# Mutating a minibinder against a Micrococcales transcriptional repressor

The target is a transcriptional repressor from Micrococcales, possibly one domain of it.

Target sequence: MTIRRTTWQKTAVFEALSQDNIFVSAQELHQKLLFGGQKLGLTTVYRALTDLVEAGQADVLAGEDNEMRYRVCSNEHHHHLICRKCGNAVEFDLDGFEAEVSALAVKHGYKDVAHSIELFGICEKCGMSA

Starting binder: QRFFEQRNPGIERRGNLLIFRSRRGRTMRFYFDRDGNVWVTLPRGRTFRYTYEQAERFLRLLLAAQ

Backbone model:
């Protein structure tokens, strides 16, 4: 029953967030939206930002004073090195490999190819046996 | 923190690892280390360091958005 009328609100938030390649707080973004004539409440901005993070369209990090700060995700491929003992994950990139994988997909006529590479090992902390 | 000990739908625990699963099936990982950090891995795979308080605040936002 509840209508997903937040679609225009999520679009407005995404567009505002996309204007700069910096991490911004929900309050800063809300003020930017209000200054631009958009009538969104702060709670709506938080919900839209959270939806974007869940959808993989935005990153979020914790700033000083417990502020969450958001930025639109790049389309760069990111892979993980994961500790199979504690689950810690380290992000890394394989630029040269990505080019080779893309070329392989094209050679075989595939479109919209996606991949994920996960490496599993034991992190330094778990290897030290805390 | 008492918040992280409470049971919530969409949250799975494996020792010091908390896995949040959204309604859409996307997951986020919260790893609690022994130094008081929470390492949060987002759906696109990037990992960021949070305090416990920050992680609770973010997780509350996630739960409220369901």
């Amino acid at each position: 029953m509840t209508i997903r009328r937040t679609t225009w609100q999520k679009t407005a938030v995404f567009e505002a967030l996309s204007q700069d390649n910096i991490f911004v707080s929900a309050q800063e973004l809300h003020q930017k939206l209000l200054f631009g004539g958009q009538k969104l409440g702060l709670t709506t901005v938080y919900r839209a930002l959270t939806d974007l993070v869940e959808a993989g369209q935005a990153d979020v990090l914790a700033g000083e004073d417990n502020e969450m700060r958001y930025r639109v995700c790049s389309n760069e491929h990111h892979h993980h090195l994961i500790c199979r003992k504690c689950g810690n994950a380290v992000e890394f990139d394989l630029d040269g490999f990505e080019a080779e994988v893309s070329a392989l997909a094209v050679k075989h006529g595939y479109k919209d190819v996606a991949h994920s590479i996960e490496l599993f090992g034991i992190c330094e902390k778990c290897g030290m046996s805390a | 923190q008492r918040f992280f000990e409470q049971r919530n739908p969409g949250i799975e625990r494996r020792g010091n690892l908390l896995i949040f699963r959204s309604r859409r099936g996307r997951t986020m990982r919260f790893y609690f280390d022994r130094d008081g950090n929470v390492w949060v891995t987002l759906p696109r795979g990037r990992t960021f360091r949070y305090t416990y308080e920050q992680a609770e605040r973010f997780l509350r936002l996630l739960l409220a958005a369901q």

Nothing here was measured in a lab: the structures and all effects on binding are computed predictions.

## Gln66Tyr

The binder's last residue, Gln66, hydrogen-bonds to target Glu54. Following Gln66Tyr, the complex shows essentially unchanged predicted binding. Tyrosine finds no lasting partner, which suggests the hydrogen bond contributes little. The starting design remains the current lead.

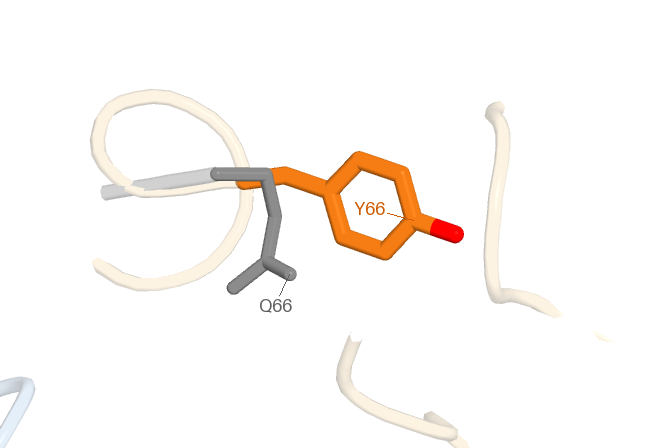
Gln66Tyr, with the old side chain gray and the new one orange; target residues, blue in close-ups, are too distant to appear here. Only one of the repeated predictions is pictured each time, with dashes for its possible hydrogen bonds; a bond that most other predictions lack is treated as absent in the text.

## Glu53Arg

Glu53, in the binder's helix, touches and hydrogen-bonds to target Asn66. If Glu53Arg is made, the binder is expected to bind about equally well. Arg53 lets go of the target, while binder Arg57 gains a hydrogen bond to target Tyr46 and a salt bridge to Glu67, perhaps offsetting the loss. Glu53 stays.

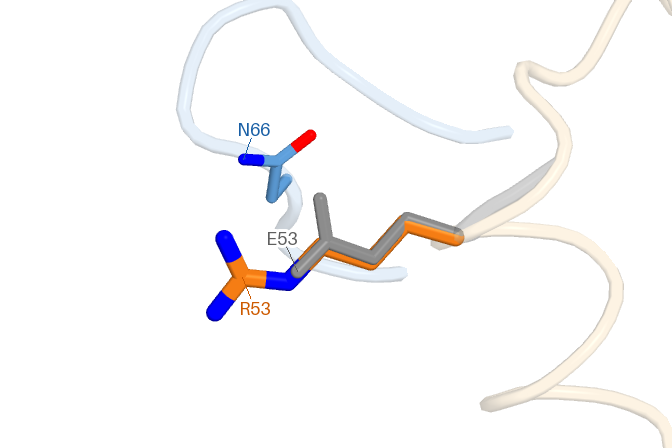
Glu53Arg beside target Asn66.

## Leu42Phe

Leu42, on the binder's fourth strand, rests against target Asp59 and Val60. The binder with Leu42Phe is predicted to underperform the current lead. It cannot be placed reliably on the target, so its contacts are unknown, though the ring may be too bulky here. Leucine is kept.

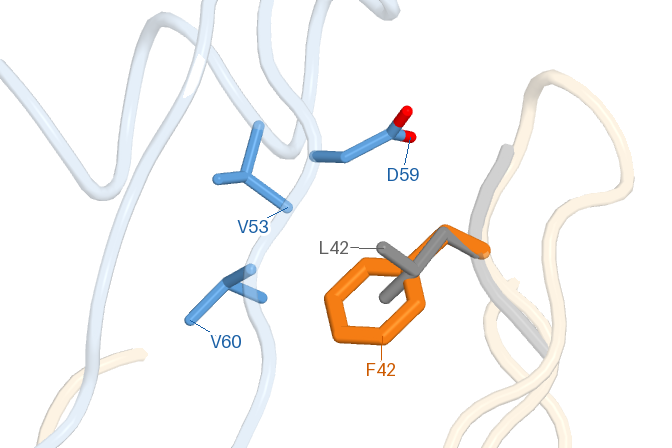
Leu42Phe overlaid on the earlier design's pose, with target Val53, Asp59 and Val60.

## Arg34Lys

Arg34 sits in a binder loop with no consistent target contact. With Arg34Lys, predicted binding stays put. Lysine keeps the positive charge and is just as uninvolved, which probably explains the tie. The current lead is unchanged.

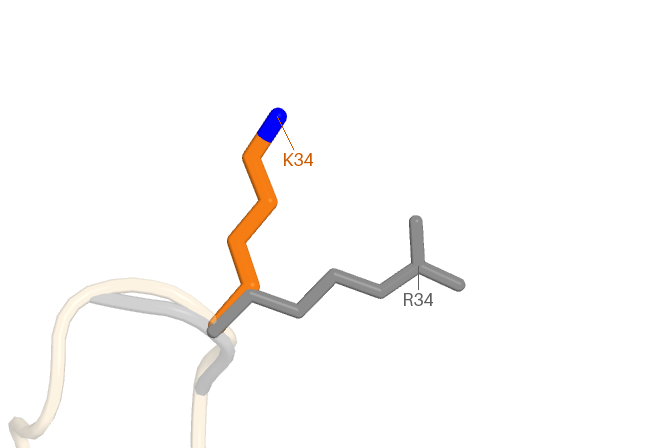
Arg34Lys, with no target residue near enough to draw.

## Arg24Lys

Binder loop residue Arg24 lies near another positive charge, target Lys10. Assuming the binder acquires Arg24Lys, the modelled complex is about as stable as before. Lysine leaves the same charge beside Lys10, so any repulsion presumably persists. The mutation is not adopted.

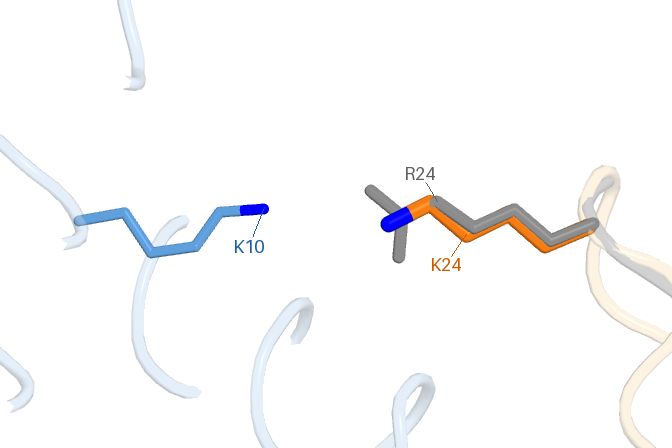
Arg24Lys near target Lys10.

## Arg23Lys

Next door in the binder loop, Arg23 has no regular partner on the target. With Arg23Lys, the binder is predicted to bind about as strongly. Lysine has no partner either, and a salt bridge appearing between binder Arg57 and target Glu67 brings no evident benefit. Arg23 stays.

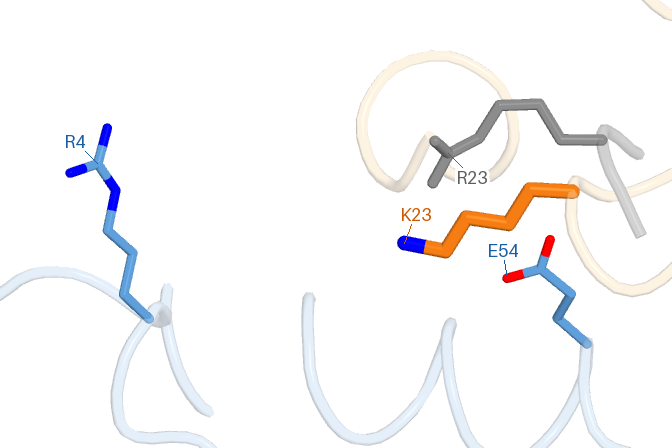
Arg23Lys with target Arg4 and Glu54.

## Tyr31Phe + Arg34Asp

Neither Tyr31, on the binder's third strand, nor loop residue Arg34 holds a contact with the target. Following Tyr31Phe + Arg34Asp, computed binding is about the same. The new residues also stay uninvolved, which may be why losing a hydroxyl and reversing a charge are tolerated together. Neither is carried forward.

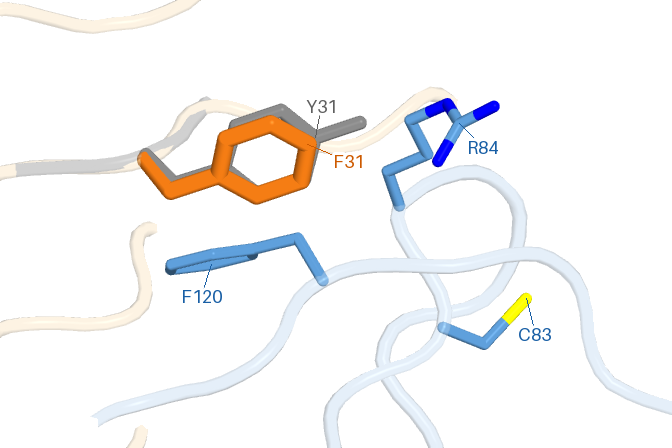
Tyr31Phe with target Cys83, Arg84 and Phe120.

## Leu17Tyr

Leu17, on the binder's second strand, makes no sustained target contact. If Leu17Tyr is made, the binder is predicted to bind about equally well. Tyrosine does not engage the target either. Binder Tyr50 loses touch with target Leu61, apparently at little cost, and the current lead stands.

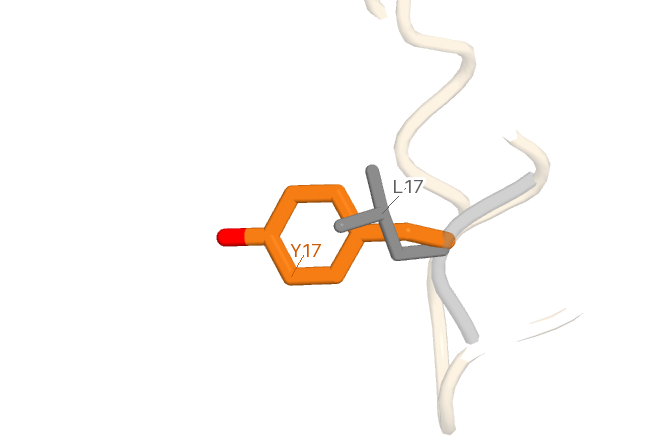
Leu17Tyr, with no target residue within drawing range.

## Met28Tyr

Met28, on the binder's third strand, lies against Val53 and Glu54 in a target helix. The binder with Met28Tyr falls behind the current lead in predicted binding. No trustworthy binding arrangement emerges, so it is only a guess that flexible methionine fits where a rigid ring cannot. Met28 is retained.

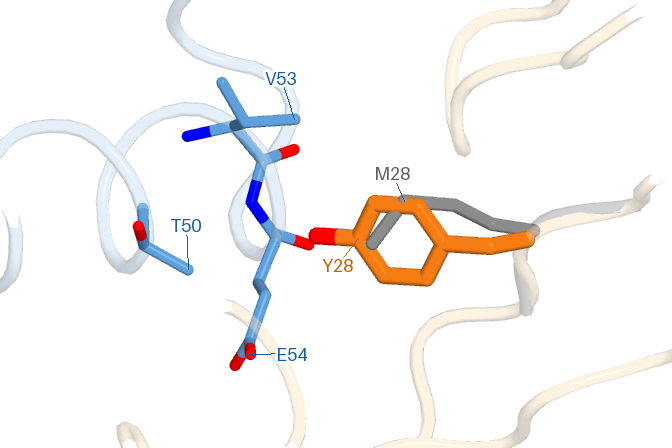
Met28Tyr overlaid on the earlier design's pose, with target Thr50, Val53 and Glu54.

## Gln54Phe

Gln54, in the binder's helix, touches target Ala62, Asn66 and Met68, and hydrogen-bonds to Asn66 and the Gly63 backbone. With Gln54Phe, predicted binding stays roughly where it was.

The ring loses the hydrogen bonds but keeps the packing and reaches target Leu61. Binder Phe58 picks up target Val53 and binder Leu61 picks up target Met68, while binder Tyr50 loses its packing against target Leu61, Ala62 and Met68. Gains and losses seem to cancel, and Gln54 stays.

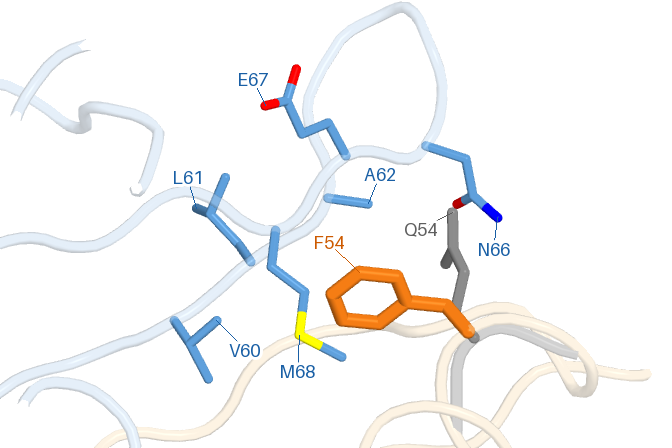
Gln54Phe among target Val60, Leu61, Ala62, Asn66, Glu67 and Met68.

## Arg44Ser

From a binder loop, Arg44 hydrogen-bonds to the backbone of target Gly56 and Ser74 and leans on Gly56 and Cys73. Assuming the binder acquires Arg44Ser, the complex is predicted to be far more stable.

Serine trades those contacts for a hydrogen bond to target Asp59, and binder Arg57 now touches target Met68. A plausible reading is that a short polar side chain lets the loop settle by Asp59 without the cost of immobilizing a long arginine. This variant becomes the current lead.

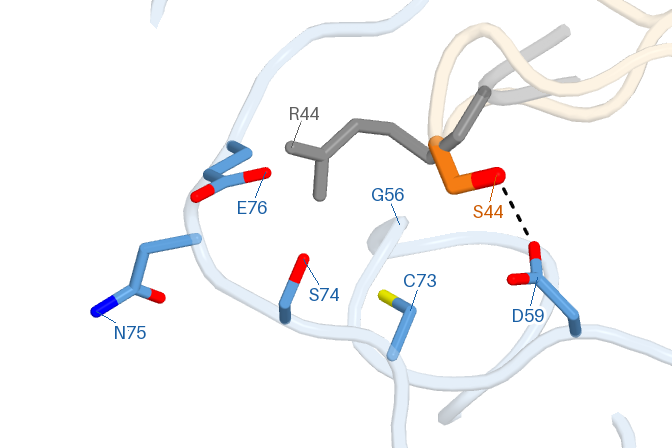
Arg44Ser with target Gly56, Asp59, Cys73, Ser74, Asn75 and Glu76.

## Trp39Tyr + Tyr50Phe

Trp39, on the binder's fourth strand, has no lasting target contact. Tyr50, on the fifth, hydrogen-bonds to the backbone of target Val60 and touches Ala62 and Met68. With Trp39Tyr + Tyr50Phe, the binder is expected to bind more strongly.

Tyr39 remains uninvolved. Phe50 gives up the hydrogen bond and adds target Leu61 to its packing, while binder Glu53 loses its hydrogen bond to target Asn66. A fully nonpolar ring may suit this greasy patch better, but neither mutation is tested alone. Both join the current lead.

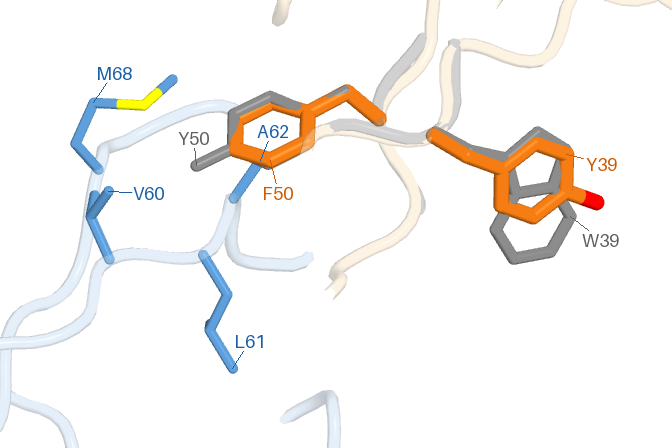
Trp39Tyr + Tyr50Phe with target Val60, Leu61, Ala62 and Met68.

## Tyr39Trp + Phe58Leu

Binder Tyr39 has no steady partner, whereas Phe58, in the binder's helix, presses against target Val60 and Met68. Following Tyr39Trp + Phe58Leu, the complex shows severely impaired predicted binding.

Trp39 only grazes target Arg84. Leu58 keeps Val60 but loses Met68, and binder Ala65 parts from target Thr50. Since earlier leads carried Trp39, underfilling at position 58 looks the likelier cause, although the effects are not separated. Both mutations are dropped.

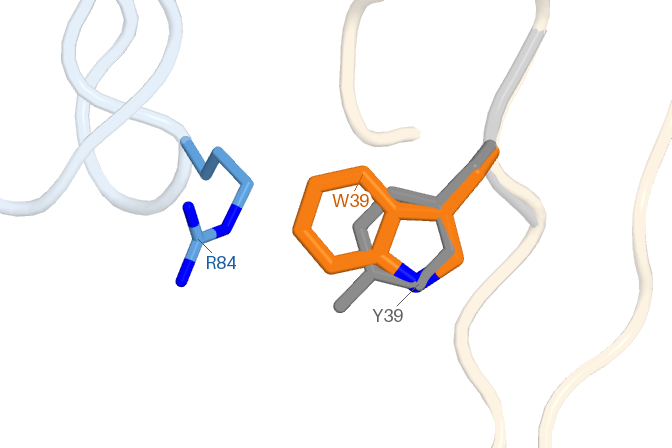
Tyr39Trp near target Arg84.

## Leu42Lys

In the current lead, Leu42 still lies against target Asp59 and Val60. If Leu42Lys is made, the binder is predicted to bind worse.

Lysine forms a salt bridge with Asp59 and still touches Val60. Binder Phe48, Gln54 and Arg57 even gain contacts with target Val60, Gly63 and Asn66, respectively. The contacts alone do not explain the decline; partly burying a charge may cost more than the salt bridge returns. Leu42 stays.

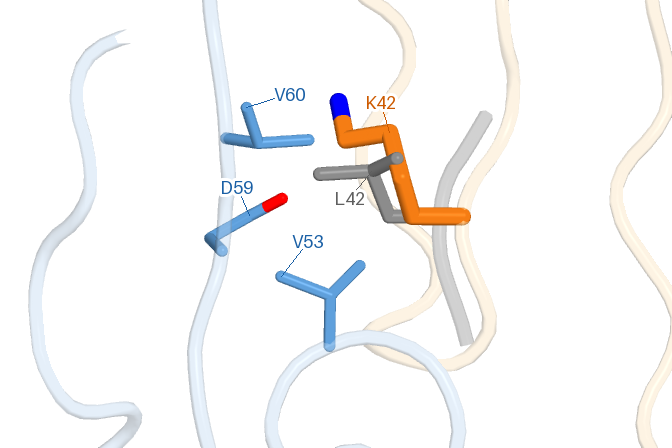
Leu42Lys with target Val53, Asp59 and Val60.

## Leu42Phe alongside Tyr39, Ser44 and Phe50

Phenylalanine again replaces the binder leucine touching target Asp59 and Val60, now in the updated background. This variant is predicted to underperform the current lead by a wide margin and is discarded. Once more its placement is uncertain. Taken with the lysine result, this suggests the site needs a nonpolar side chain of moderate size.

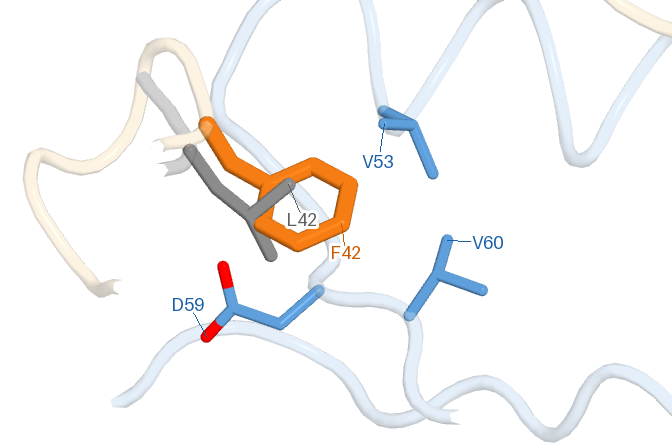
Leu42Phe with target Val53, Asp59 and Val60.

## Gln54Phe alongside Tyr39, Ser44 and Phe50

Binder Gln54 now touches target Ala62 and Asn66 and hydrogen-bonds to the latter. With Gln54Phe, predicted binding goes down.

The ring again contacts target Leu61, Ala62, Asn66 and Met68, and binder Phe58 and Leu61 make the same gains as before. However, binder Phe50 loses target Ala62 and Met68, and binder Ser22 loses target Glu54. The rings at 50 and 54 may compete for one patch, a trade that seems costlier in this background. The mutation is not kept.

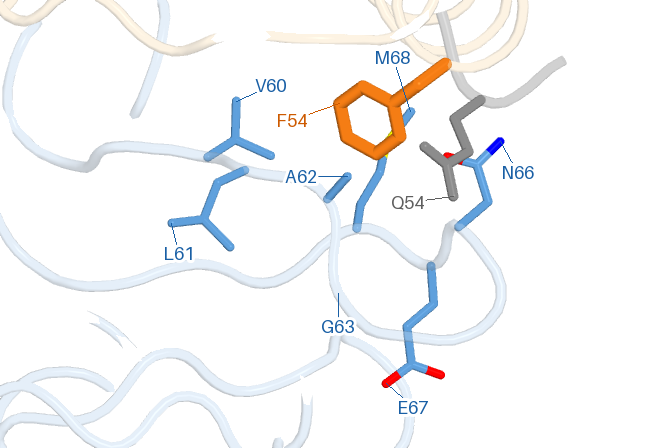
Gln54Phe among target residues including Leu61, Ala62, Gly63, Asn66 and Met68.

## Arg24Leu

Binder Arg24 still holds its positive charge near target Lys10. Assuming the binder acquires Arg24Leu, the computed complex is about as stable as before. Leucine removes the charge and makes no lasting contact, while binder Gln54 gains a hydrogen bond to the target Gly63 backbone and binder Arg57 packs against target Asn66. The repulsion is probably minor, and Arg24 remains.

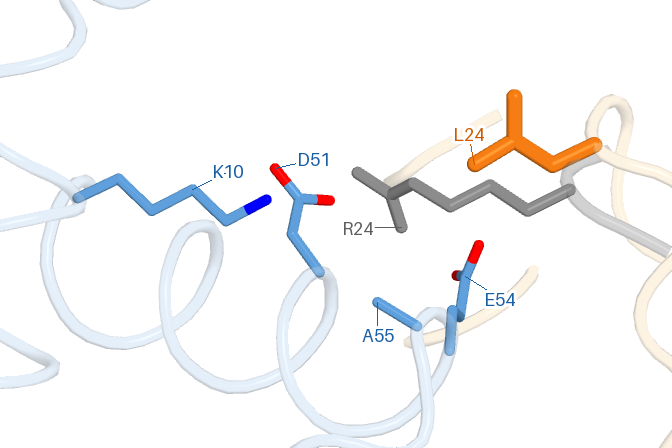
Arg24Leu with target Lys10, Asp51, Glu54 and Ala55.

## Arg57Glu

Arg57, in the binder's helix, hydrogen-bonds to the backbone of target Asn66 and forms a salt bridge with Glu67. With Arg57Glu, the binder is expected to bind far less strongly.

Glutamate loses both interactions and merely rests on target Met68. Binder Gln54 gains a hydrogen bond to the target Gly63 backbone, and binder Ser22 loses target Glu54. The likely problem is that glutamate cannot donate arginine's hydrogen bond and brings negative charge toward Glu67. Arg57 stays.

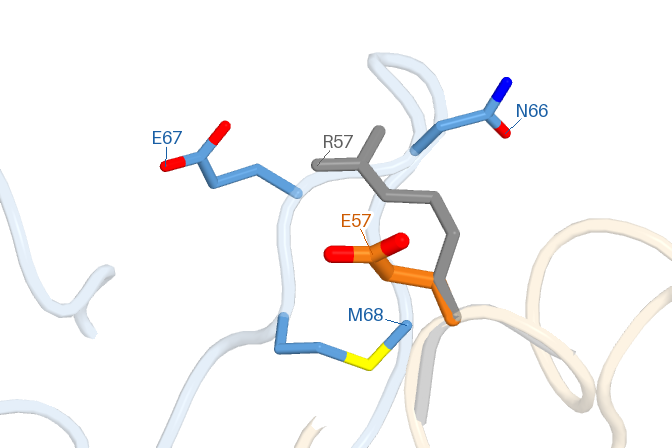
Arg57Glu with target Asn66, Glu67 and Met68.

## Gln54Val

This variant replaces binder Gln54, which touches target Ala62 and Asn66 and hydrogen-bonds to Asn66. Following Gln54Val, the complex shows improved predicted binding.

Valine keeps the packing without the hydrogen bond. Binder Phe50, Phe58 and Leu61 gain target Val60, Val53 and Met68, respectively, though Phe50 loses Met68 and binder Ala65 loses target Thr50. A compact nonpolar residue may let its neighbours settle without the crowding a ring brings. This variant becomes the current lead.

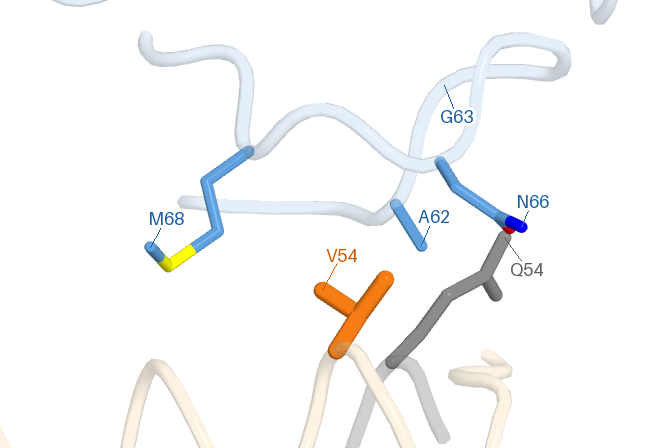
Gln54Val with target Ala62, Gly63, Asn66 and Met68.

## The final design and what the target wants

The best design overall carries Trp39Tyr + Arg44Ser + Tyr50Phe + Gln54Val. It is predicted to bind far better than the start, and its interface is modelled with confidence.

Final binder: QRFFEQRNPGIERRGNLLIFRSRRGRTMRFYFDRDGNVYVTLPSGRTFRFTYEVAERFLRLLLAAQ

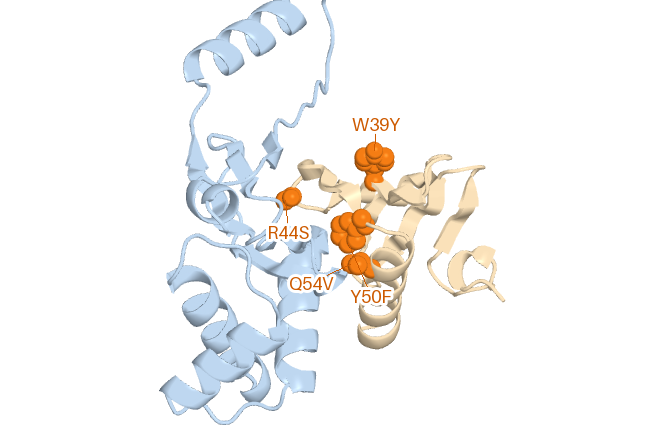
The whole final complex, with the target pale blue, the binder pale orange and the side chains that differ from the start as orange spheres.

The predictions favor nonpolar coverage of the target's Val60, Leu61 and Ala62 and the nearby Val53 and Met68. On the binder, that means a medium-sized leucine at 42, a compact valine at 54 and probably phenylalanines at 50 and 58, though those two positions are tested only in paired mutations.

Around this core, they favor partners for the target's acidic residues: a short hydrogen-bond donor at binder position 44 for Asp59, and arginine at 57 for Glu67 and the Asn66 backbone. In the final model, binder Arg46 also forms salt bridges with target Asp59 and Glu118, and binder Phe48 lies against target Phe23, Asp59, Leu61 and Phe120, but neither is tested by mutation.

The predictions argue against a ring or a lysine at binder position 42, tyrosine in place of Met28, phenylalanine at 54 beside Phe50, and a negative charge at 57. The mutations tried at 17, 23, 24, 31, 34, 53 and 66 make little difference. Side-chain fit appears to matter more than extra polar contacts: each improved variant gives up a hydrogen bond, while the added salt bridge at 42 comes with weaker predicted binding.